Interviewer: The target is a family 2 glycosyl transferase from Cyanophyceae: MTSNLPLISVIIPVYNRDRYLAEAIESILAQTYPAIELIVVDDGSSDRTAEVAQSYPVIYHYQTNGGISAARNAGIGLATGEFLAFLDSDDIWVTDKLSKQMAAFESDPNLEAVFGYAQQFYSPELDETFRQRIRCPEQPIAAHISSAMLIKRAAFLRIGVFDPQLKTGIDISWYISAIEHQIQQVTLPDVVYRRRLHEKNSGITERHHANERLHLLKAKLARQRANQSSSIQRF

The starting nanobody, numbered sequentially along its chain, is: EVKLVESGGGLVQPGGSLRLSCAASGSTFIMLRMGWYRQTPGKQRDLVADINIYGYTDYGDSVKGRFTISRDNTKNTVYLQMNSLKPEDTAVYYCYGISSRGNAYWGQGTQVTVSS

Modelled complex:
Amino acid sequence: MTSNLPLISVIIPVYNRDRYLAEAIESILAQTYPAIELIVVDDGSSDRTAEVAQSYPVIYHYQTNGGISAARNAGIGLATGEFLAFLDSDDIWVTDKLSKQMAAFESDPNLEAVFGYAQQFYSPELDETFRQRIRCPEQPIAAHISSAMLIKRAAFLRIGVFDPQLKTGIDISWYISAIEHQIQQVTLPDVVYRRRLHEKNSGITERHHANERLHLLKAKLARQRANQSSSIQRF
Amino acid sequence: EVKLVESGGGLVQPGGSLRLSCAASGSTFIMLRMGWYRQTPGKQRDLVADINIYGYTDYGDSVKGRFTISRDNTKNTVYLQMNSLKPEDTAVYYCYGISSRGNAYWGQGTQVTVSS
Repeated sequence: MTSNLPLISVIIPVYNRDRYLAEAIESILAQTYPAIELIVVDDGSSDRTAEVAQSYPVIYHYQTNGGISAARNAGIGLATGEFLAFLDSDDIWVTDKLSKQMAAFESDPNLEAVFGYAQQFYSPELDETFRQRIRCPEQPIAAHISSAMLIKRAAFLRIGVFDPQLKTGIDISWYISAIEHQIQQVTLPDVVYRRRLHEKNSGITERHHANERLHLLKAKLARQRANQSSSIQRF
Repeated sequence: EVKLVESGGGLVQPGGSLRLSCAASGSTFIMLRMGWYRQTPGKQRDLVADINIYGYTDYGDSVKGRFTISRDNTKNTVYLQMNSLKPEDTAVYYCYGISSRGNAYWGQGTQVTVSS
């Protein structure tokens, strides 16, 4: 048996999420795509996160708290796969996400990244009172964020790592950089990941937030073009 | 502050060899990944080679079999042995690294020129 399937390094950044981490890991181990290297980066947890992670066949890396970008970047530093993927520790992948996204790469060798759709769901422990206060949109939405992405590692590194200086807008800022670096991408119409709603979220409905993200993306792209035009003028 | 200090560039004839090195000075953090990108004028940076702390390597397609990357973890230093150099290898070679705290660093670049 000589398998030459491209290796995918999957990075889970985690900070104090012992409640949800097992399900996130299990959704990756249940993927129909078999060639996976799973890296869990513990960003300084004080709960049972380390115990949960180390009960699975993962590469476990501990660091003092540096934020989600620093944790993702440390995972990228350890990765050996030709491809990178990310999953936040409180979310779940759809079982055929990686298989469908890899099939897109096979049909287009110029492709560098593949995205998909996200579906939100209530975490099962939420009671009816909470569910009445927090809306869970029924319709999936196109997701240009890290948890929905499968990307060639060489392309990711050419674009640049996540910015540890940012407190918010990390995925949007990275995606703006990717567009500026002319990332060759497609977005599959398939739901590829499920976003968990729970009490520790920001509480934002995803449909409304997705429209806002599009406007923010356009504004950030315009600012980055203006900044780079100034830099180019100096040459 | 962490600095990446490159050395070993220069002028060489086609078919010749060079050895680049890059040391991470001023760091109290281990470098999880170190490597090299190169850039010719008007083009984006291309991967040349990188190596993680465990010794796993990756190479750009155009350099496989000709270049060899290695590292000395005790010195936070990475080396690139470049053999069978071709004119199309002419570029500025940038060292880069990702620390154990997830910060990325780039060197200032060293020129490699392959010319008759």

Designer: All structures and effects here come from computation, and none is measured in an experiment.

Interviewer: The binder's L32, in CDR1, rests against target A74, G77 and L78. What does L32A do?

Designer: It is predicted to diminish binding sharply, leaving no reliable pose. Alanine is probably too short to cover this stretch of target helix as leucine does.

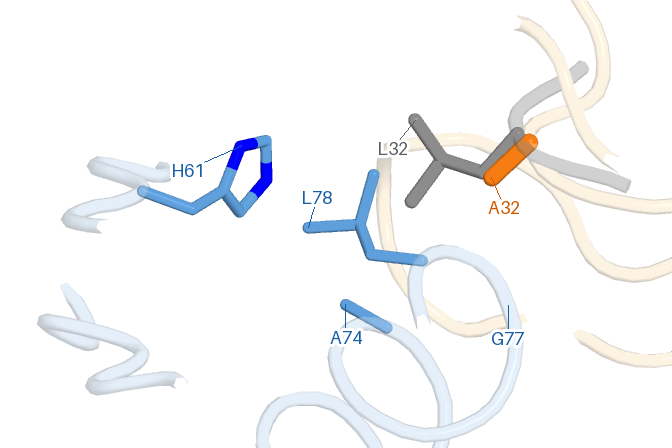
L32A beside target H61, A74, G77 and L78, with the old side chain gray, the new one orange and target residues blue. These views use one predicted model apiece and draw its polar contacts as dashes; the text follows the consensus of the predictions, so the two can differ.

Interviewer: What about D50L/Y96R/G102E? D50 in CDR2 forms a salt bridge with target R153. In CDR3, Y96 lies against target L157, and the G102 backbone hydrogen-bonds to target N73.

Designer: This variant is far less likely to bind, by the model, and has no dependable placement. Losing the salt bridge, putting a charge beside leucine or crowding the glycine site could each be responsible.

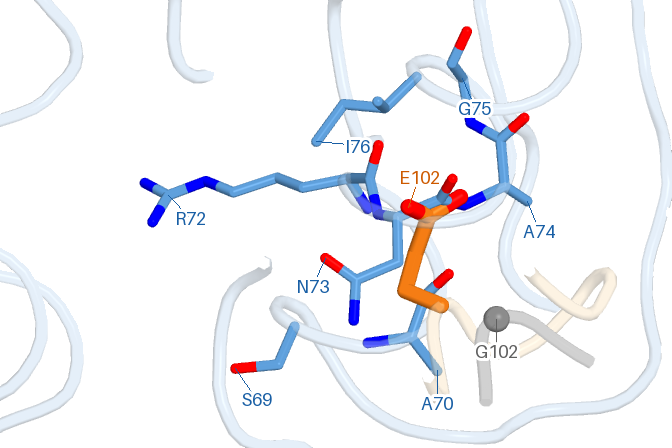
G102E, overlaid on the earlier pose, near target A70, N73 and A74.

Interviewer: D58N/Y96W changes that same tyrosine, along with D58 in CDR2, which lies against target R153 and pairs with its charge. How does it fare?

Designer: It is predicted to be harmful. N58 still meets target R153 and W96 still meets target L157, but the salt bridge disappears. Framework Y37 also loses target R158, and framework Q44 loses its bond to the target H181 backbone. The missing charge or the bulkier ring may be the cause.

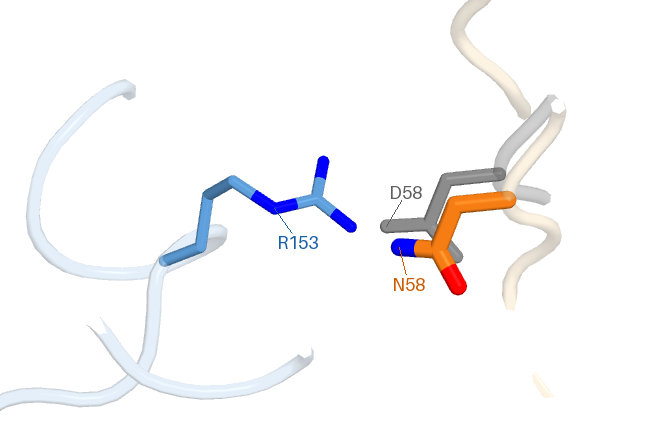
D58N beside target R153.

Interviewer: And L32D/G102I, at the leucine on the target helix and the glycine bonded to target N73?

Designer: The pair is predicted to destabilize the complex severely, and no trustworthy pose emerges. Aspartate likely suits that nonpolar patch poorly, while branched isoleucine may not fit where glycine does.

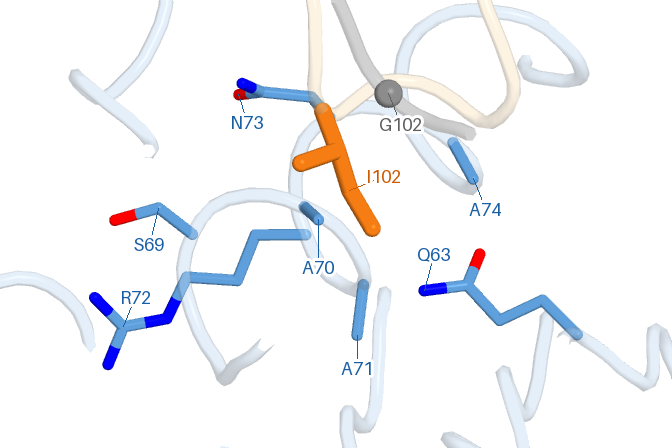
G102I, overlaid on the earlier pose, near target A70, N73 and A74.

Interviewer: Y56L/R101N/G102D alters that glycine too. Y56 in CDR2 leans on target T80, and R101 in CDR3 hydrogen-bonds to target T64. What happens?

Designer: Binding becomes much less likely, by the model, with no clear placement. Every variant replacing G102 so far has fared badly, which suggests a need for glycine, though other mutations always come along. The starting design remains the current lead.

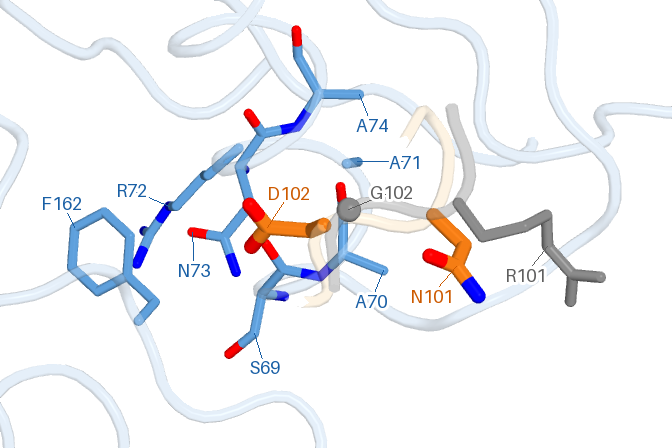
R101N/G102D, overlaid on the earlier pose, near target A70, N73 and F162.

Interviewer: What does Y56S do alone, replacing the ring against target T80?

Designer: It is predicted to boost binding and becomes the current lead. Serine only grazes T80, and the binder's Y54 eases away from target L78. Reduced contact doesn't explain a gain, though a small side chain might let CDR2 settle more comfortably.

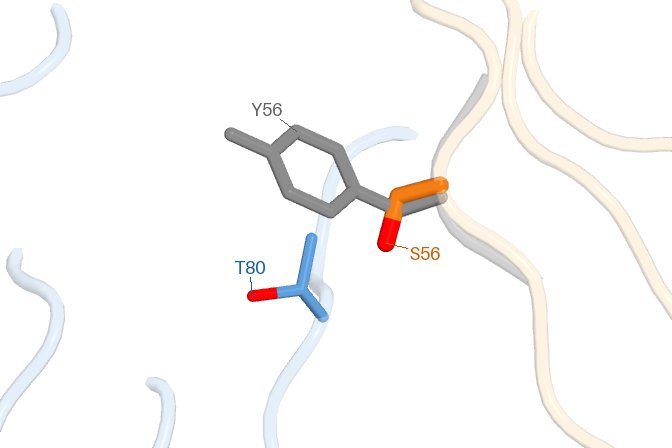
Y56S beside target T80.

Interviewer: From there, what about S56L, at the serine grazing target T80?

Designer: That is predicted to diminish binding, so serine stays. Leucine restores close contact with T80, but framework L47 loses target A154. Since tyrosine and leucine both trail serine, bulk here may compromise the fit elsewhere.

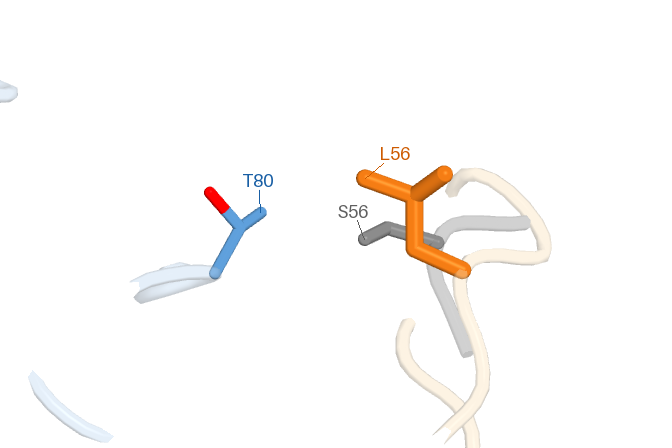
S56L beside target T80.

Interviewer: Nearby in CDR2, Y54 now only brushes target L78. How does Y54V turn out?

Designer: It is predicted to be harmful and is not kept. Valine makes no lasting target contact, although the binder's R45 and Y94 pick up target F235. Tyrosine's longer reach may matter even when its contact is light.

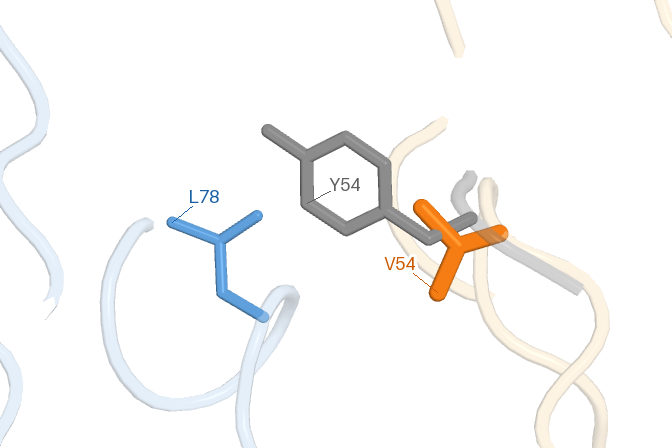
Y54V beside target L78.

Interviewer: Consider R33F/D58L/R101Y. R33 in CDR1 lies on target G77 and hydrogen-bonds to the backbone of target I76, G77 and A79, close to the like charge of target R153. D58 pairs with that target arginine, and R101 bonds to the target T64 backbone.

Designer: The combination is predicted to destabilize the complex greatly, with no credible pose. Phenylalanine and leucine side chains cannot supply those hydrogen bonds or the salt bridge, a plausible reason, but the blame can't be divided.

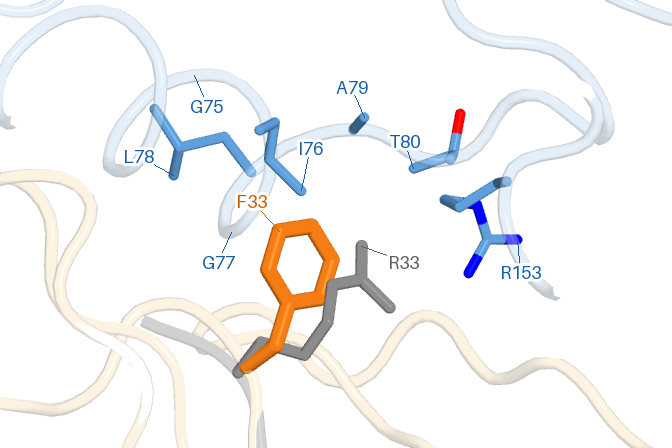
R33F, overlaid on the earlier pose, near target I76, G77, A79 and R153.

Interviewer: R101H/A104G changes the arginine bonded to target T64 and a CDR3 alanine resting on target V161. What is the result?

Designer: The pair is predicted to stabilize the complex, and both mutations join the current lead. H101 merely skims target A70, and G104 skims target V161, but the binder's I98 gains contact with target N73 and V161. Smaller side chains may let CDR3 seat that isoleucine better, though neither mutation can take sole credit.

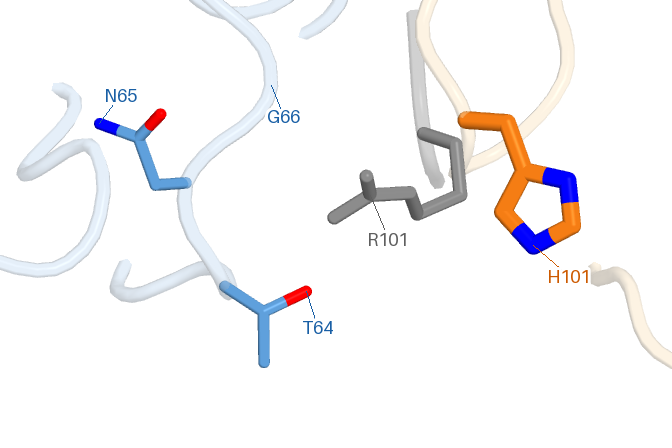
R101H with target T64, N65 and G66.

Interviewer: How about R33L/S99D/H101G? R33 holds the target backbone, S99 in CDR3 has no regular partner, and H101 skims target A70.

Designer: By the model, this variant is far less likely to bind, and its pose is unresolved. Losing arginine's hydrogen bonds or adding a negative charge to CDR3 could contribute.

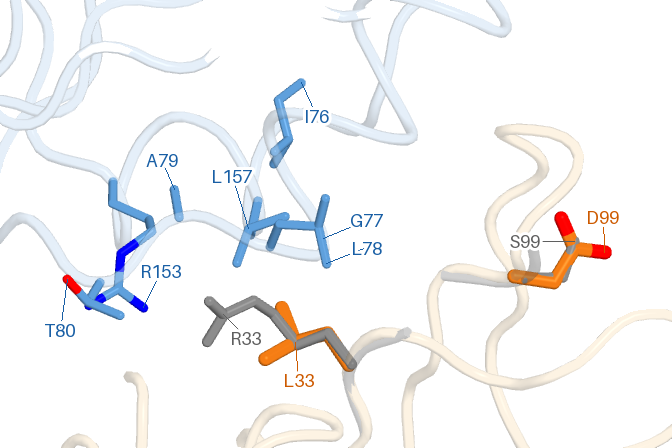
R33L/S99D, overlaid on the earlier pose, near target G77, R153 and L157.

Interviewer: And R33K/Y96L, at the same arginine and the tyrosine against target L157?

Designer: It is predicted to be very harmful, again without a reliable pose. Lysine keeps the charge but probably cannot reproduce arginine's spread of hydrogen bonds, and leucine may cover target L157 less well than a ring.

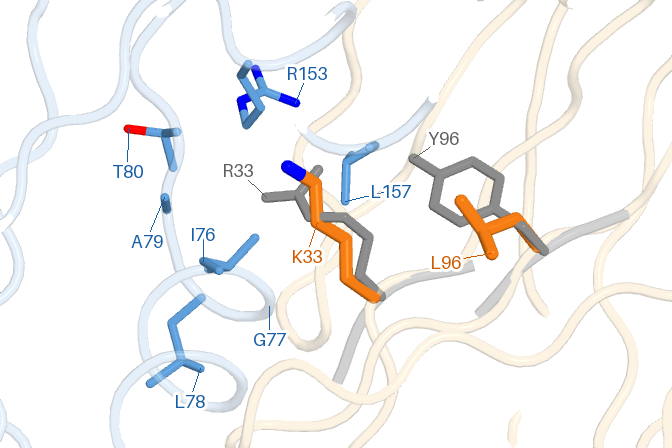
R33K/Y96L, overlaid on the earlier pose, near target G77, R153 and L157.

Interviewer: What does R33L do by itself, where arginine bonds to target I76, G77 and A79?

Designer: It is predicted to diminish binding greatly, so the current lead stands. Leucine still lies on target G77, but the backbone hydrogen bonds are gone. In this setting, nonpolar contact apparently cannot make up for them.

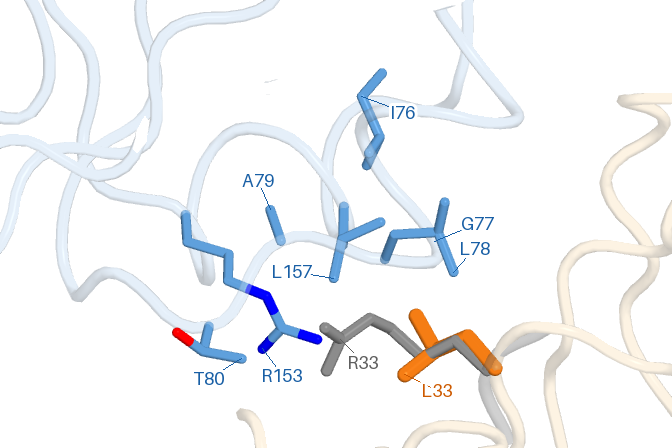
R33L beside target I76, G77, A79 and R153.

Interviewer: I30K/R33L/H101G changes that arginine, the histidine skimming target A70, and I30 in CDR1, which has no persistent target contact. How does it do?

Designer: It is more likely to bind, by the model, and becomes the current lead. L33 now reaches target L157 as well as G77, G101 brushes target A70, and K30 finds no steady partner. Leucine also removes a positive charge near target R153, but it does that alone too, so the contacts don't fully explain the reversal. The variant with S99D in place of I30K fares far worse, hinting that overall charge or loop shape matters.

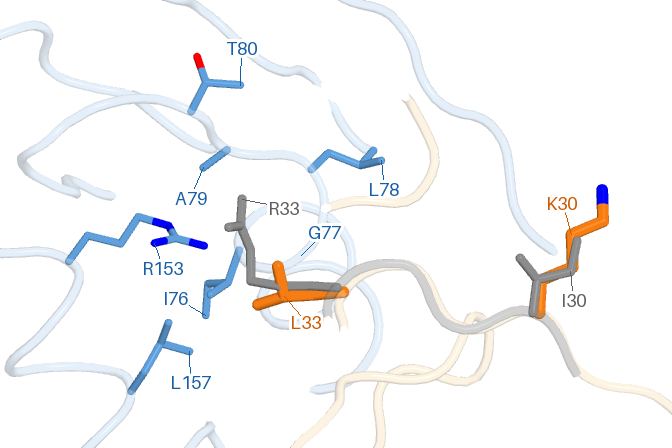
I30K/R33L with target G77, R153 and L157.

Interviewer: What about I53V/G102V/G104Y? I53 in CDR2 lightly meets target L78, G102 bonds to target N73, and G104 grazes target V161 and F235.

Designer: These are predicted to destabilize the complex badly, leaving no convincing placement. Larger side chains at the two glycines may crowd the target or distort CDR3, although I53V can't be cleared.

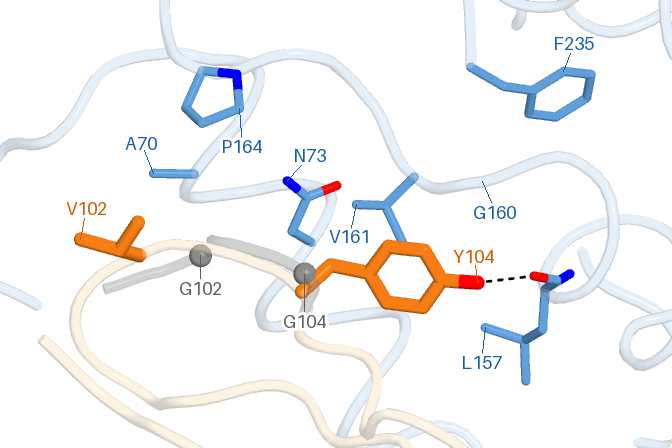
G102V/G104Y, overlaid on the earlier pose, near target N73, V161 and F235.

Interviewer: N52 in CDR2 hydrogen-bonds to the backbone of target L78. What does N52S do?

Designer: It is predicted to be strongly harmful. Serine only brushes target G77, the hydrogen bond is lost, and the binder's L33 parts from target L157. Serine is likely too short for a bond that helps position the neighboring loop as well.

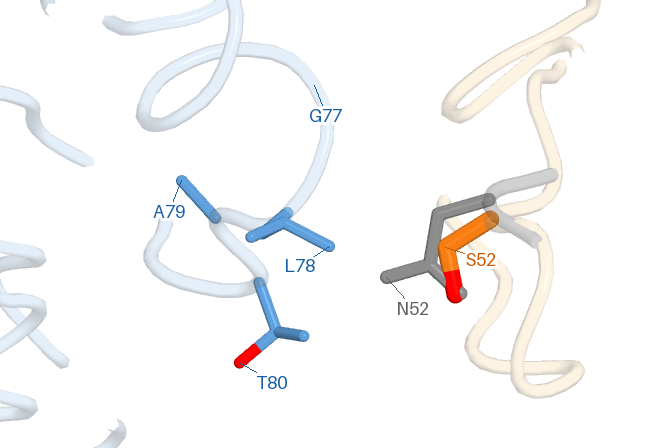
N52S beside target G77, L78, A79 and T80.

Interviewer: Which design comes out best overall?

Designer: The one carrying I30K/R33L/Y56S/R101G/A104G, which is far more likely to bind than the start, by the model. Its sequence is: EVKLVESGGGLVQPGGSLRLSCAASGSTFKMLLMGWYRQTPGKQRDLVADINIYGSTDYGDSVKGRFTISRDNTKNTVYLQMNSLKPEDTAVYYCYGISSGGNGYWGQGTQVTVSS

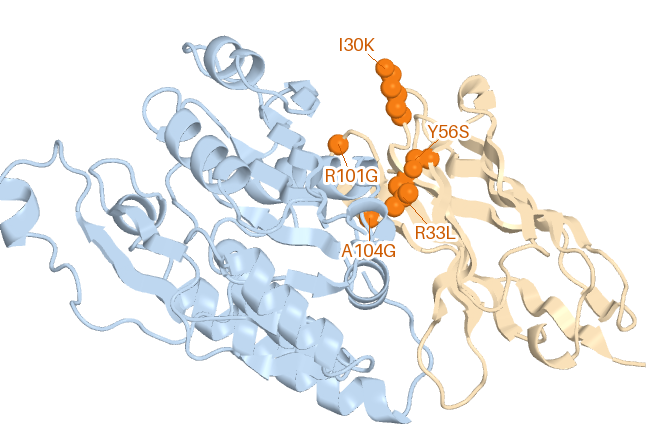
The whole final complex, with the target pale blue, the binder pale orange and side chains differing from the start as orange spheres.

Interviewer: What does this target want from a binder?

Designer: The predictions favor nonpolar side chains covering two helical stretches. The binder's L32 covers target A74 and G77, L33 spans target G77 and L157, and I98 meets target N73, I76 and V161. The binder's Y37, L47 and Y96 cover the patch formed by target A154, L157 and R158, while its Y54 reaches target L78.

They also favor well-placed polar groups: asparagine at binder position 52 for the target L78 backbone, acidic D50 and D58 facing target R153, and Q44 bonding to target R158 and H181. Single mutations support L32 and N52 most strongly, while the acids are only ever changed alongside other residues.

Small residues are favored at binder position 56 and, in combination, at 101 and 104, with glycine retained at 102 for its backbone bond to target N73. The predictions argue against shortening L32, N52 or Y54, adding bulk at 56 or the CDR3 glycines, and neutralizing the acids. Replacing the binder's R33 needs particular care, because leucine there is favored only in the company of K30 and G101.